# Mutating an antibody Fv against a Linum S-protein homolog

The binder covers a patch of β-strands and adjoining loops on an S-protein homolog from Linum. This surface presents aromatic and aliphatic side chains beside a stretch of backbone available for hydrogen bonding.

Target sequence: MTTTTTVTAAAWTVAVAVLLTMGWSADGQIVKTTDVTVTNWLSKGQDLTMHCKSKEDDLGEQVLHKLGTFSWHFIPNFFGKTLFFCSFSWDGSGGNRYFDIYVEKRDKDRCTDCKWIVSEVGPCWYNATTAAYDVCYGYKSSLL

Starting Fv: VH: QVQLQQSGTELKKPGASVKISCKATGYSVTDYYTEWIKQRPGHGLEWIGEIELEVNFRNYNENFKGKATFTANTSSNTVYMQLSSLTSEDSAVYYCARAEGFTPFDYWGQGTLVTVSA VL: DIVMTQSQKFMSTSVGDRVSVTCKASQNIENSLAWYQEKPGQSPKTLIYSASTRFSGVPDRFTGSASGTDFTLTITNVQSEDLAEYFCQQYYTFSKTFGGGTKLEIK

In silico complex, binder last:
Amino acid sequence: MTTTTTVTAAAWTVAVAVLLTMGWSADGQIVKTTDVTVTNWLSKGQDLTMHCKSKEDDLGEQVLHKLGTFSWHFIPNFFGKTLFFCSFSWDGSGGNRYFDIYVEKRDKDRCTDCKWIVSEVGPCWYNATTAAYDVCYGYKSSLL
Amino acid sequence: QVQLQQSGTELKKPGASVKISCKATGYSVTDYYTEWIKQRPGHGLEWIGEIELEVNFRNYNENFKGKATFTANTSSNTVYMQLSSLTSEDSAVYYCARAEGFTPFDYWGQGTLVTVSA
Amino acid sequence: DIVMTQSQKFMSTSVGDRVSVTCKASQNIENSLAWYQEKPGQSPKTLIYSASTRFSGVPDRFTGSASGTDFTLTITNVQSEDLAEYFCQQYYTFSKTFGGGTKLEIK
Repeated sequence: MTTTTTVTAAAWTVAVAVLLTMGWSADGQIVKTTDVTVTNWLSKGQDLTMHCKSKEDDLGEQVLHKLGTFSWHFIPNFFGKTLFFCSFSWDGSGGNRYFDIYVEKRDKDRCTDCKWIVSEVGPCWYNATTAAYDVCYGYKSSLL
Repeated sequence: QVQLQQSGTELKKPGASVKISCKATGYSVTDYYTEWIKQRPGHGLEWIGEIELEVNFRNYNENFKGKATFTANTSSNTVYMQLSSLTSEDSAVYYCARAEGFTPFDYWGQGTLVTVSA
Repeated sequence: DIVMTQSQKFMSTSVGDRVSVTCKASQNIENSLAWYQEKPGQSPKTLIYSASTRFSGVPDRFTGSASGTDFTLTITNVQSEDLAEYFCQQYYTFSKTFGGGTKLEIK
């Protein structure tokens, strides 16, 4: 059974006002958003506990069951500074594992629907060119 | 019970390609990783890569990127590895194996001998 | 990539002996290590996983142990059917690697 949770990640009044101004252009253009989705791909059916935040937004603790997902969307900072940092844990992980799930310099030009699977070994990014999760990263060793 | 049956011996010329099949019985290939391993005489075992079909995960050893490609036919419960642009260095026994996740390989196929010679 | 070194390529022993096959990881891999046995003319099979846990059906005379990055497969009361090549493998990272193998000969 796949569980999906979607959260809008935006700074309240200030970021909302900027987003609304951009979304109200005279020609009615829709403001382009970036979506990030994390899927629990732990191999032994463990629940994945994740907690992601940016400078402006705290997405709260999320518990994903097997193949469960958590999604959020945002408009990347026009100064190229958007960063979402996540902690991950599961039964047997020995504490938190850390990863920068969205780094604007890394991700802005490669995805607007940024899909990740998270395993015991690390997260893997969905590569639309190959239609596969084939770009994989190790976890950070600490809160650096 | 659980078995992986590989296709038979292949004799190929340099520059050709080969496609090795790995048919699973006793489980669905969509529920497990399929691993591929190369063994040349005197060179031990070399991990080629793995495929997981439920989320479409693929992970290749850097040395085999561009050389090996994984595909599957889930209706026949079969995973394939294609090796392209064959050279004498590709002459080896190739194994498929099953893994539950990022765990060791619990069942192995019988191996497929590929010989590349002019 | 994590390099797995099996420094002894060949070992010779007699039935009833105790032997130890060693494997060293180039970095900390926790307990994400497996041991495989490949008998002549047969496919490899798993002996040990998680550094020290025997796979189903593996005799008690095979034991795995770890000290830091040093891993050992110990075979007690060696039998003639233990003639094989033994490989360690790490599965700690996405770039899985095998040791070079140790051939065990039985006199």

All structures and binding outcomes here are computed from modelled interfaces, not measured. HC and LC mark the binder's heavy and light chains, numbered sequentially along each chain rather than by an antibody scheme. Each step mutates the incumbent, the best design so far.

## Step 1: HC E54→D

Would HC E54→D strengthen the binder's grip?

Result: No, the predicted grip weakens.

HC E54, in CDR-H2, only grazes target L67. Aspartate keeps the charge but is a methylene shorter, and the variant has no reliable pose. So faint a contact does not readily explain the loss. The incumbent stays.

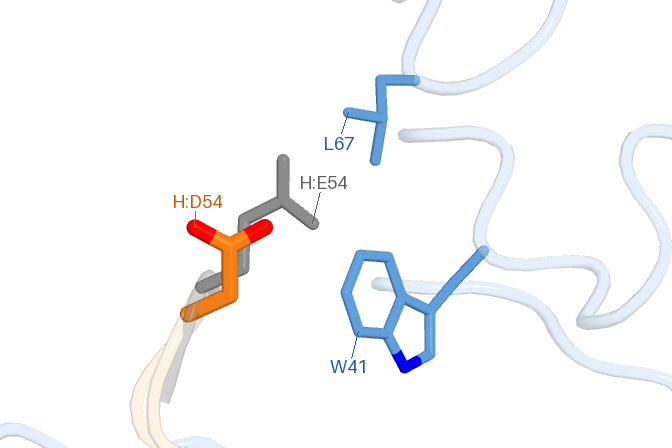
HC E54→D with target W41 and L67, showing the old side chain in gray, the new in orange and target residues in blue. In every panel, a dashed line is a polar contact in that particular model; the text counts only contacts that most of the models share.

## Step 2: HC F57→I and LC F94→L

If you tried HC F57→I with LC F94→L, what would you anticipate?

Result: A large predicted decline.

HC F57, in CDR-H2, rests against target W41, I117, C124, Y133 and C136. LC F94, in CDR-L3, covers target V121, G122, C124, C136 and Y137. The variant cannot be placed with confidence, suggesting that hydrophobicity alone cannot replace a broad, flat ring at one or both sites. Neither mutation is kept.

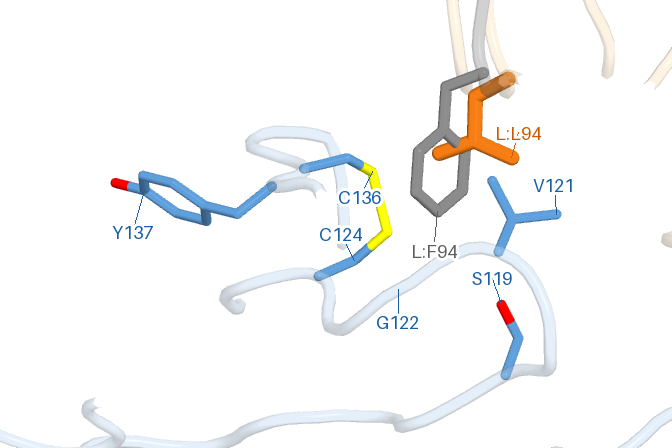
LC F94→L, overlaid on the earlier pose, with target S119, V121, G122, C124, C136 and Y137.

## Step 3: HC S28→T and LC S32→K

Tighter or looser binding after HC S28→T and LC S32→K?

Result: Tighter, by prediction.

Threonine adds a methyl group in CDR-H1, and lysine a positive charge in CDR-L1. Neither position touches the target consistently, before or after, so contacts leave the gain unexplained. Both mutations enter the incumbent.

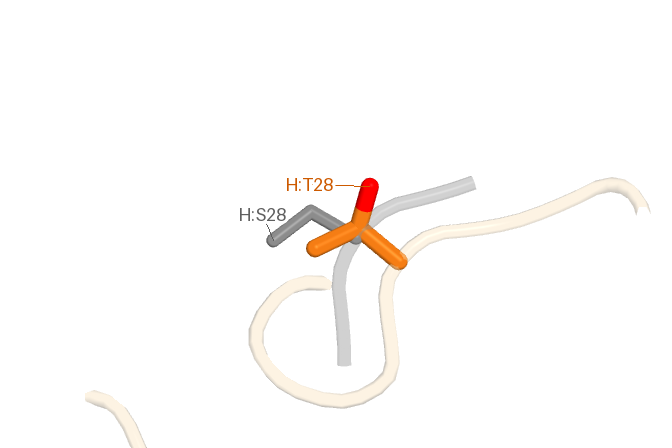
HC S28→T, with no target residue close enough to draw.

## Step 4: HC F57→V and LC Y92→L

Better, worse or tie for HC F57→V with LC Y92→L?

Result: Far worse, as modelled.

In the incumbent, HC F57 lies against target I117, C124 and C136, while LC Y92 in CDR-L3 brushes target V121. No dependable pose emerges for the variant. Valine plausibly leaves the ring's space underfilled, although the LC mutation may contribute. Both are dropped.

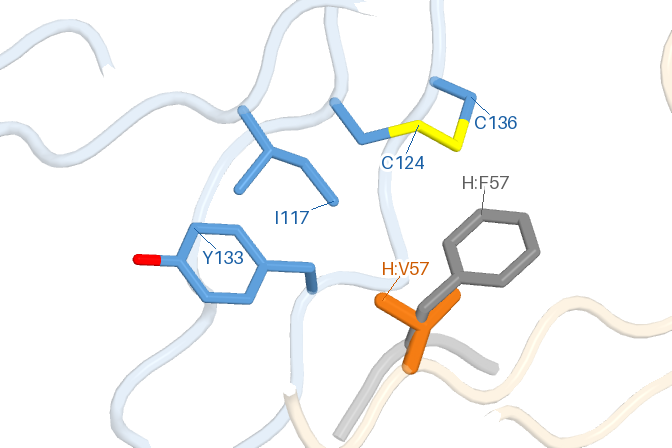
HC F57→V, overlaid on the earlier pose, with target I117, C124, Y133 and C136.

## Step 5: HC F57→S and LC E30→K

How would HC F57→S with LC E30→K affect complex formation?

Result: It is predicted to be strongly disfavoured.

Small, polar serine replaces the ring covering target I117, C124 and C136. In CDR-L1, LC E30 forms a salt bridge with target R97, which lysine would be expected to repel. Either change could explain why the variant's placement becomes uncertain. The incumbent stands.

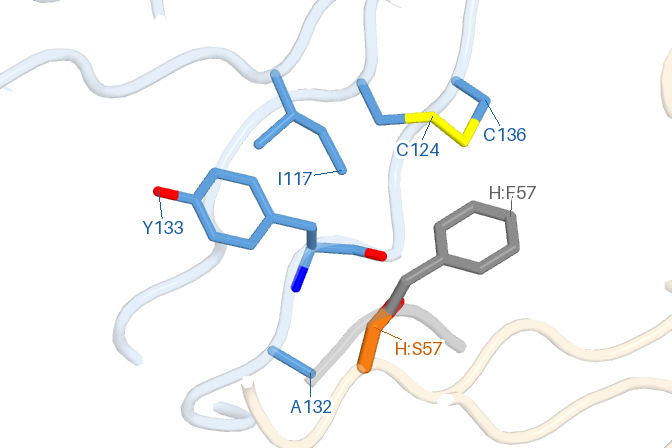
HC F57→S, overlaid on the earlier pose, with target I117, C124, A132, Y133 and C136.

## Step 6: HC N56→R

What would you expect HC N56→R to do to binding, if anything?

Result: Weaken it greatly, according to the prediction.

HC N56, in CDR-H2, hydrogen-bonds to the backbone of target A131, sits against A132 and pairs backbone to backbone with Y133. With arginine, no convincing pose remains. This lone mutation suggests that a long, charged side chain disrupts the close fit along the target strand. Asparagine stays.

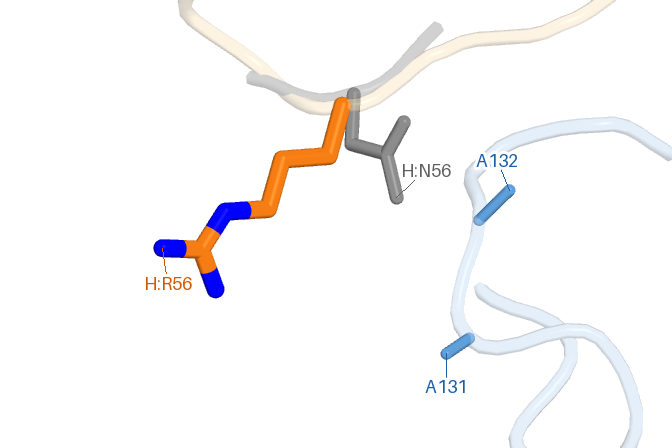
HC N56→R, overlaid on the earlier pose, with target A131 and A132.

## Step 7: HC E52→Y and LC T93→D

Would HC E52→Y with LC T93→D strengthen the grip?

Result: No, the modelled grip is much weaker.

HC E52, in CDR-H2, leans on target W41, and LC T93, in CDR-L3, skims target V121. The variant lacks a trustworthy pose. Tyrosine may crowd the tryptophan, or aspartate may bring charge too near a nonpolar surface. Neither is retained.

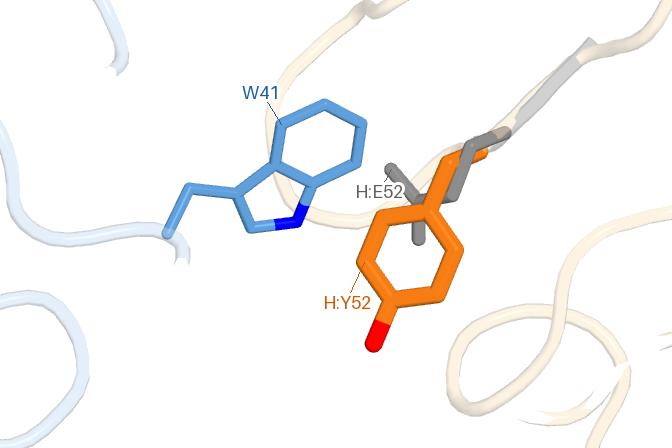
HC E52→Y with target W41.

## Step 8: HC E52→K and HC R58→A

What outcome would you anticipate from HC E52→K with HC R58→A?

Result: A steep decline in predicted binding.

Lysine reverses the charge beside target W41. HC R58, also in CDR-H2, shares a backbone hydrogen bond with target Y133. Alanine could in principle keep that bond, yet the complex becomes poorly defined, perhaps because one or both original side chains support the loop. The pair is discarded.

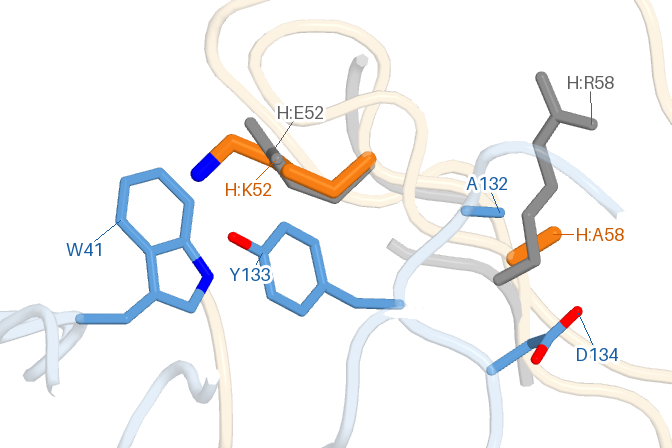
HC R58→A and HC E52→K, overlaid on the earlier pose, with target W41, A132, Y133 and D134.

## Step 9: LC Y92→H and LC F94→V

Tighter or looser after LC Y92→H and LC F94→V?

Result: Predicted to be much looser.

LC Y92 hardly reaches target V121, whereas LC F94 spreads over V121, G122, C124 and C136. The variant has no reliable placement. Losing the phenylalanine's coverage seems the likelier cause, though it is not tested alone. The incumbent is unchanged.

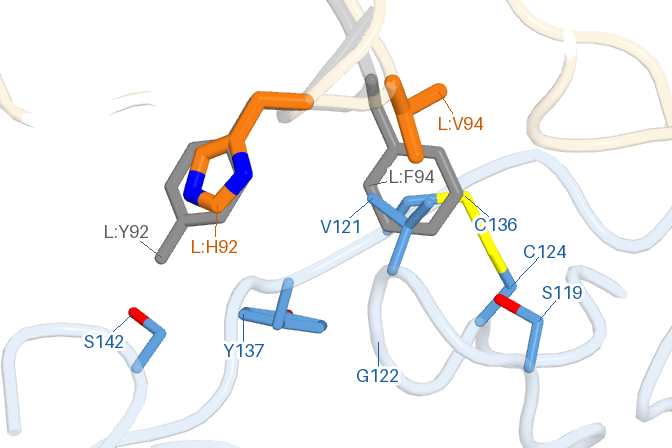
LC F94→V and LC Y92→H, overlaid on the earlier pose, with target residues including V121, G122, C124 and C136.

## Step 10: HC P104→A

Which tag fits HC P104→A: better, worse or tie?

Result: Better, as computed.

Neither proline nor alanine makes lasting target contact at this CDR-H3 position, so contacts do not explain the gain. Removing proline's backbone constraint may help the loop settle. HC A104 is carried forward.

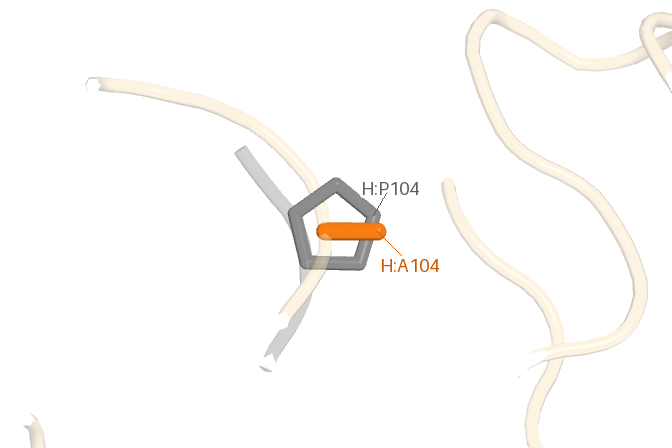
HC P104→A, with no target residue near enough to show.

## Step 11: HC G101→E and LC Y91→T

What do you predict for complex formation after HC G101→E and LC Y91→T?

Result: It is strongly disfavoured in the model.

HC G101, in CDR-H3, just meets target S43, and LC Y91, in CDR-L3, grazes target V121. These slight contacts hardly explain why the pose becomes uncertain. Loop shape may depend on glycine's flexibility or tyrosine's bulk. Both mutations are set aside.

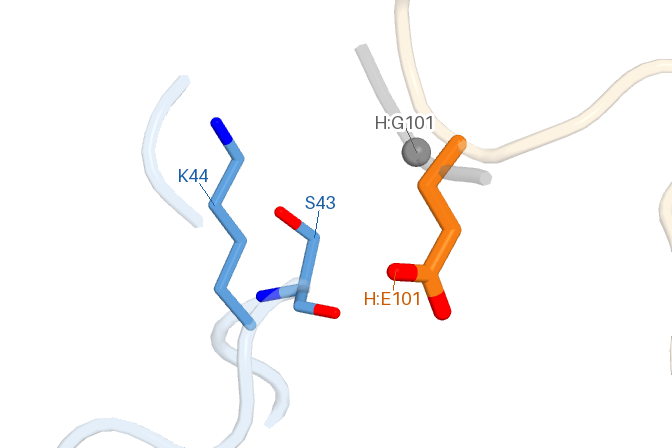
HC G101→E with target S43 and K44.

## Step 12: HC E100→V and LC E30→H

What might HC E100→V with LC E30→H do to binding strength?

Result: The prediction is a sharp weakening.

HC E100, in CDR-H3, lightly touches target S43, while LC E30 pairs with target R97. The variant yields no credible pose. Mostly neutral histidine would be a poor salt-bridge partner, and branched valine might also alter CDR-H3. Both glutamates stay.

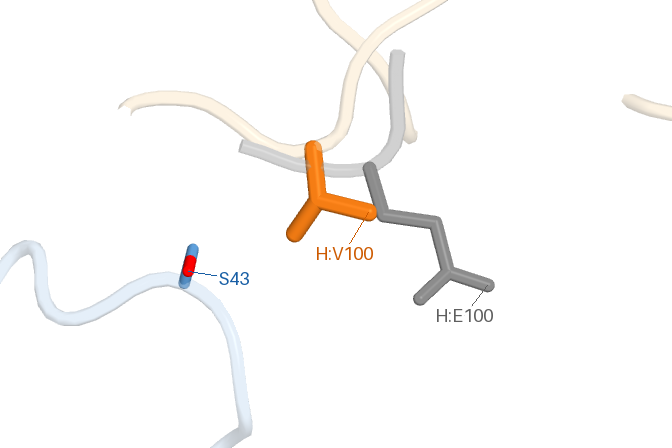
HC E100→V, overlaid on the earlier pose, with target S43.

## Step 13: LC E30→Y and LC Y92→L

Would LC E30→Y with LC Y92→L improve the grip?

Result: No, the predicted grip is far weaker.

Tyrosine removes the charge facing target R97, and leucine replaces a ring that brushes target V121. The binder's placement is again uncertain. Loss of the salt bridge would fit steps 5 and 12, but LC Y92→L also appears in step 4, so the cause is unresolved. Neither is adopted.

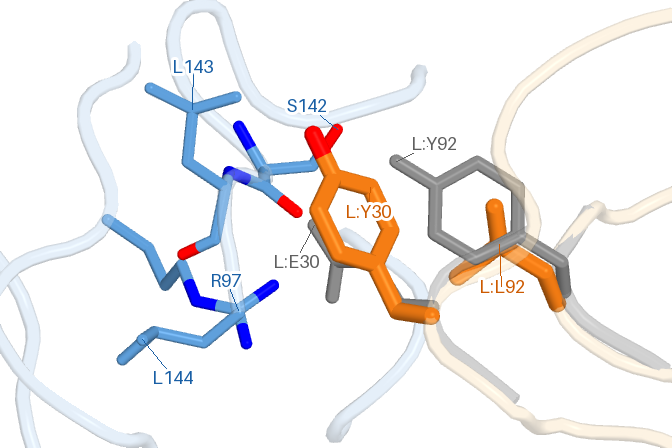
LC E30→Y and LC Y92→L, overlaid on the earlier pose, with target R97, S142, L143 and L144.

## Step 14: HC Y33→F and LC N31→D

If you tried HC Y33→F with LC N31→D, what would you anticipate?

Result: A large improvement in predicted binding.

In CDR-H1, HC Y33 only glances off target W41 in the incumbent, whereas phenylalanine settles against it. Shedding the hydroxyl may let the rings fit more closely. LC position 31, in CDR-L1, gains a negative charge but has no persistent target contact in either form. Their contributions cannot be separated, and both join the incumbent.

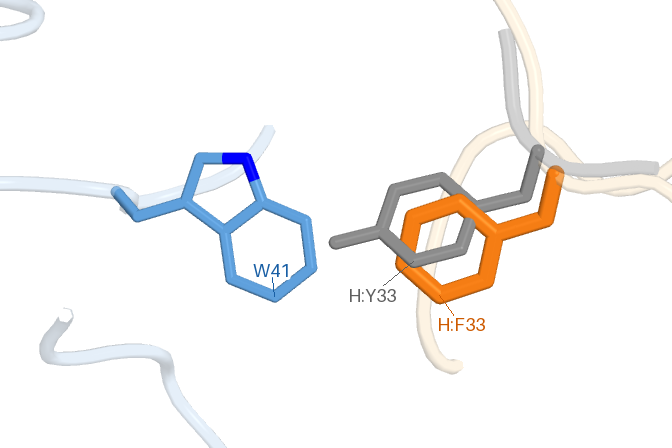
HC Y33→F with target W41.

## Step 15: HC F57→P and LC F94→W

Tighter or looser after HC F57→P and LC F94→W?

Result: Far looser, as modelled.

HC F57 now contacts target W41, I117, C124 and C136, and LC F94 covers target V121, G122, C124, C136 and Y137. The variant cannot be positioned reliably. Proline removes the aromatic ring and may distort the neighbouring backbone pairing, while tryptophan may be too large. The incumbent holds.

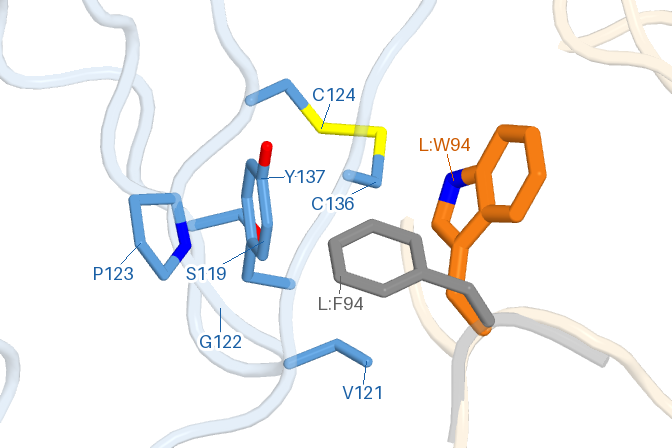
LC F94→W, overlaid on the earlier pose, with target residues including V121, G122, C124, C136 and Y137.

## Step 16: HC F33→Y and HC E100→G

Better, worse or tie for HC F33→Y with HC E100→G?

Result: Predicted to be far worse.

The hydroxyl returns to the ring against target W41, and glycine replaces a side chain that skims target S43. No clear pose results. Earlier incumbents hold a pose with HC Y33, so glycine may contribute by loosening CDR-H3. Both mutations are dropped.

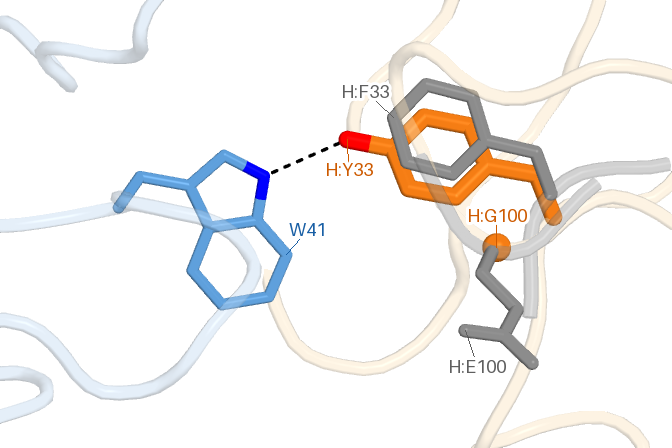
HC F33→Y and HC E100→G with target W41.

## Step 17: HC V55→A and HC F102→G

How would complex formation respond to HC V55→A with HC F102→G?

Result: It is predicted to be heavily disfavoured.

At HC position 55, in CDR-H2, alanine keeps valine's contact with target W41. HC F102, in CDR-H3, lies across target W41, S119 and V121, but glycine holds none of these contacts, and the pose shifts. The missing ring is the likelier cause, though it is not isolated. Neither mutation is kept.

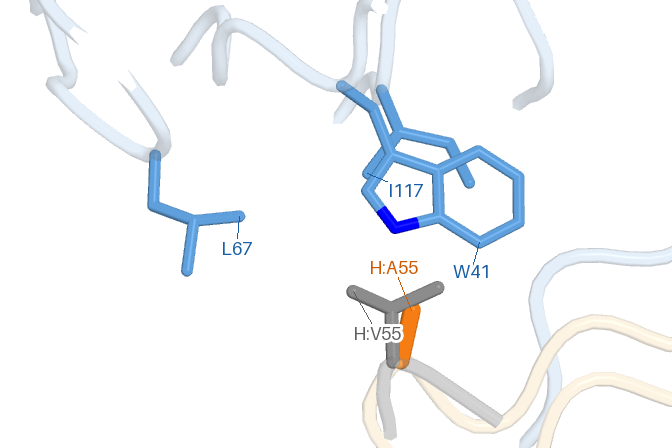
HC V55→A with target W41, L67 and I117.

## The final design

The best design is the incumbent from step 14, carrying HC S28→T, Y33→F and P104→A with LC N31→D and S32→K. It is predicted to bind far better than the start, with a confidently modelled interface.

Final Fv: VH: QVQLQQSGTELKKPGASVKISCKATGYTVTDYFTEWIKQRPGHGLEWIGEIELEVNFRNYNENFKGKATFTANTSSNTVYMQLSSLTSEDSAVYYCARAEGFTAFDYWGQGTLVTVSA VL: DIVMTQSQKFMSTSVGDRVSVTCKASQNIEDKLAWYQEKPGQSPKTLIYSASTRFSGVPDRFTGSASGTDFTLTITNVQSEDLAEYFCQQYYTFSKTFGGGTKLEIK

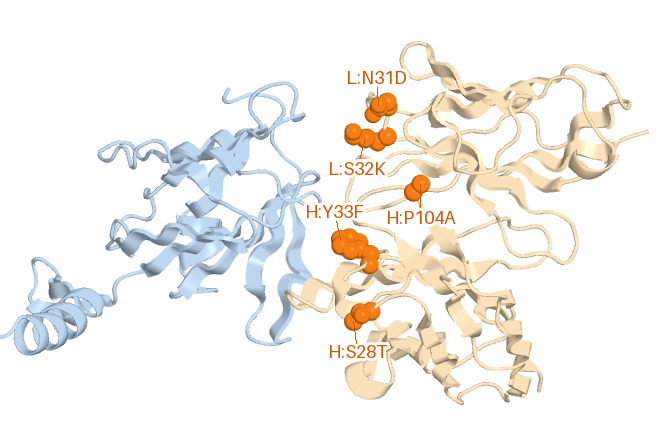
The final complex, with the target pale blue, the binder pale orange and side chains that differ from the start as orange spheres.

## What this target wants from a binder

The predictions favour phenylalanine rings over the target's nonpolar patch: HC F57 and LC F94 around target C124 and C136, and HC F33 and F102 against target W41, which HC E52 and V55 also flank. They favour compact, polar HC N56 where CDR-H2, through the backbones of HC N56 and R58, pairs with target Y133. An acidic LC residue 30 also appears preferable, although it is never mutated alone and its salt bridge to target R97 is not among the final design's main contacts.

The predictions argue against arginine at HC position 56 and aspartate at HC position 54. Evidence from paired mutations also discourages replacing HC E52, HC F57, HC F102 or LC F94, or assuming that lightly touching CDR3 residues are free to change. The favoured designs preserve the central contacts, with a subtle ring change beside target W41 and mutations at loop positions that make no consistent target contact.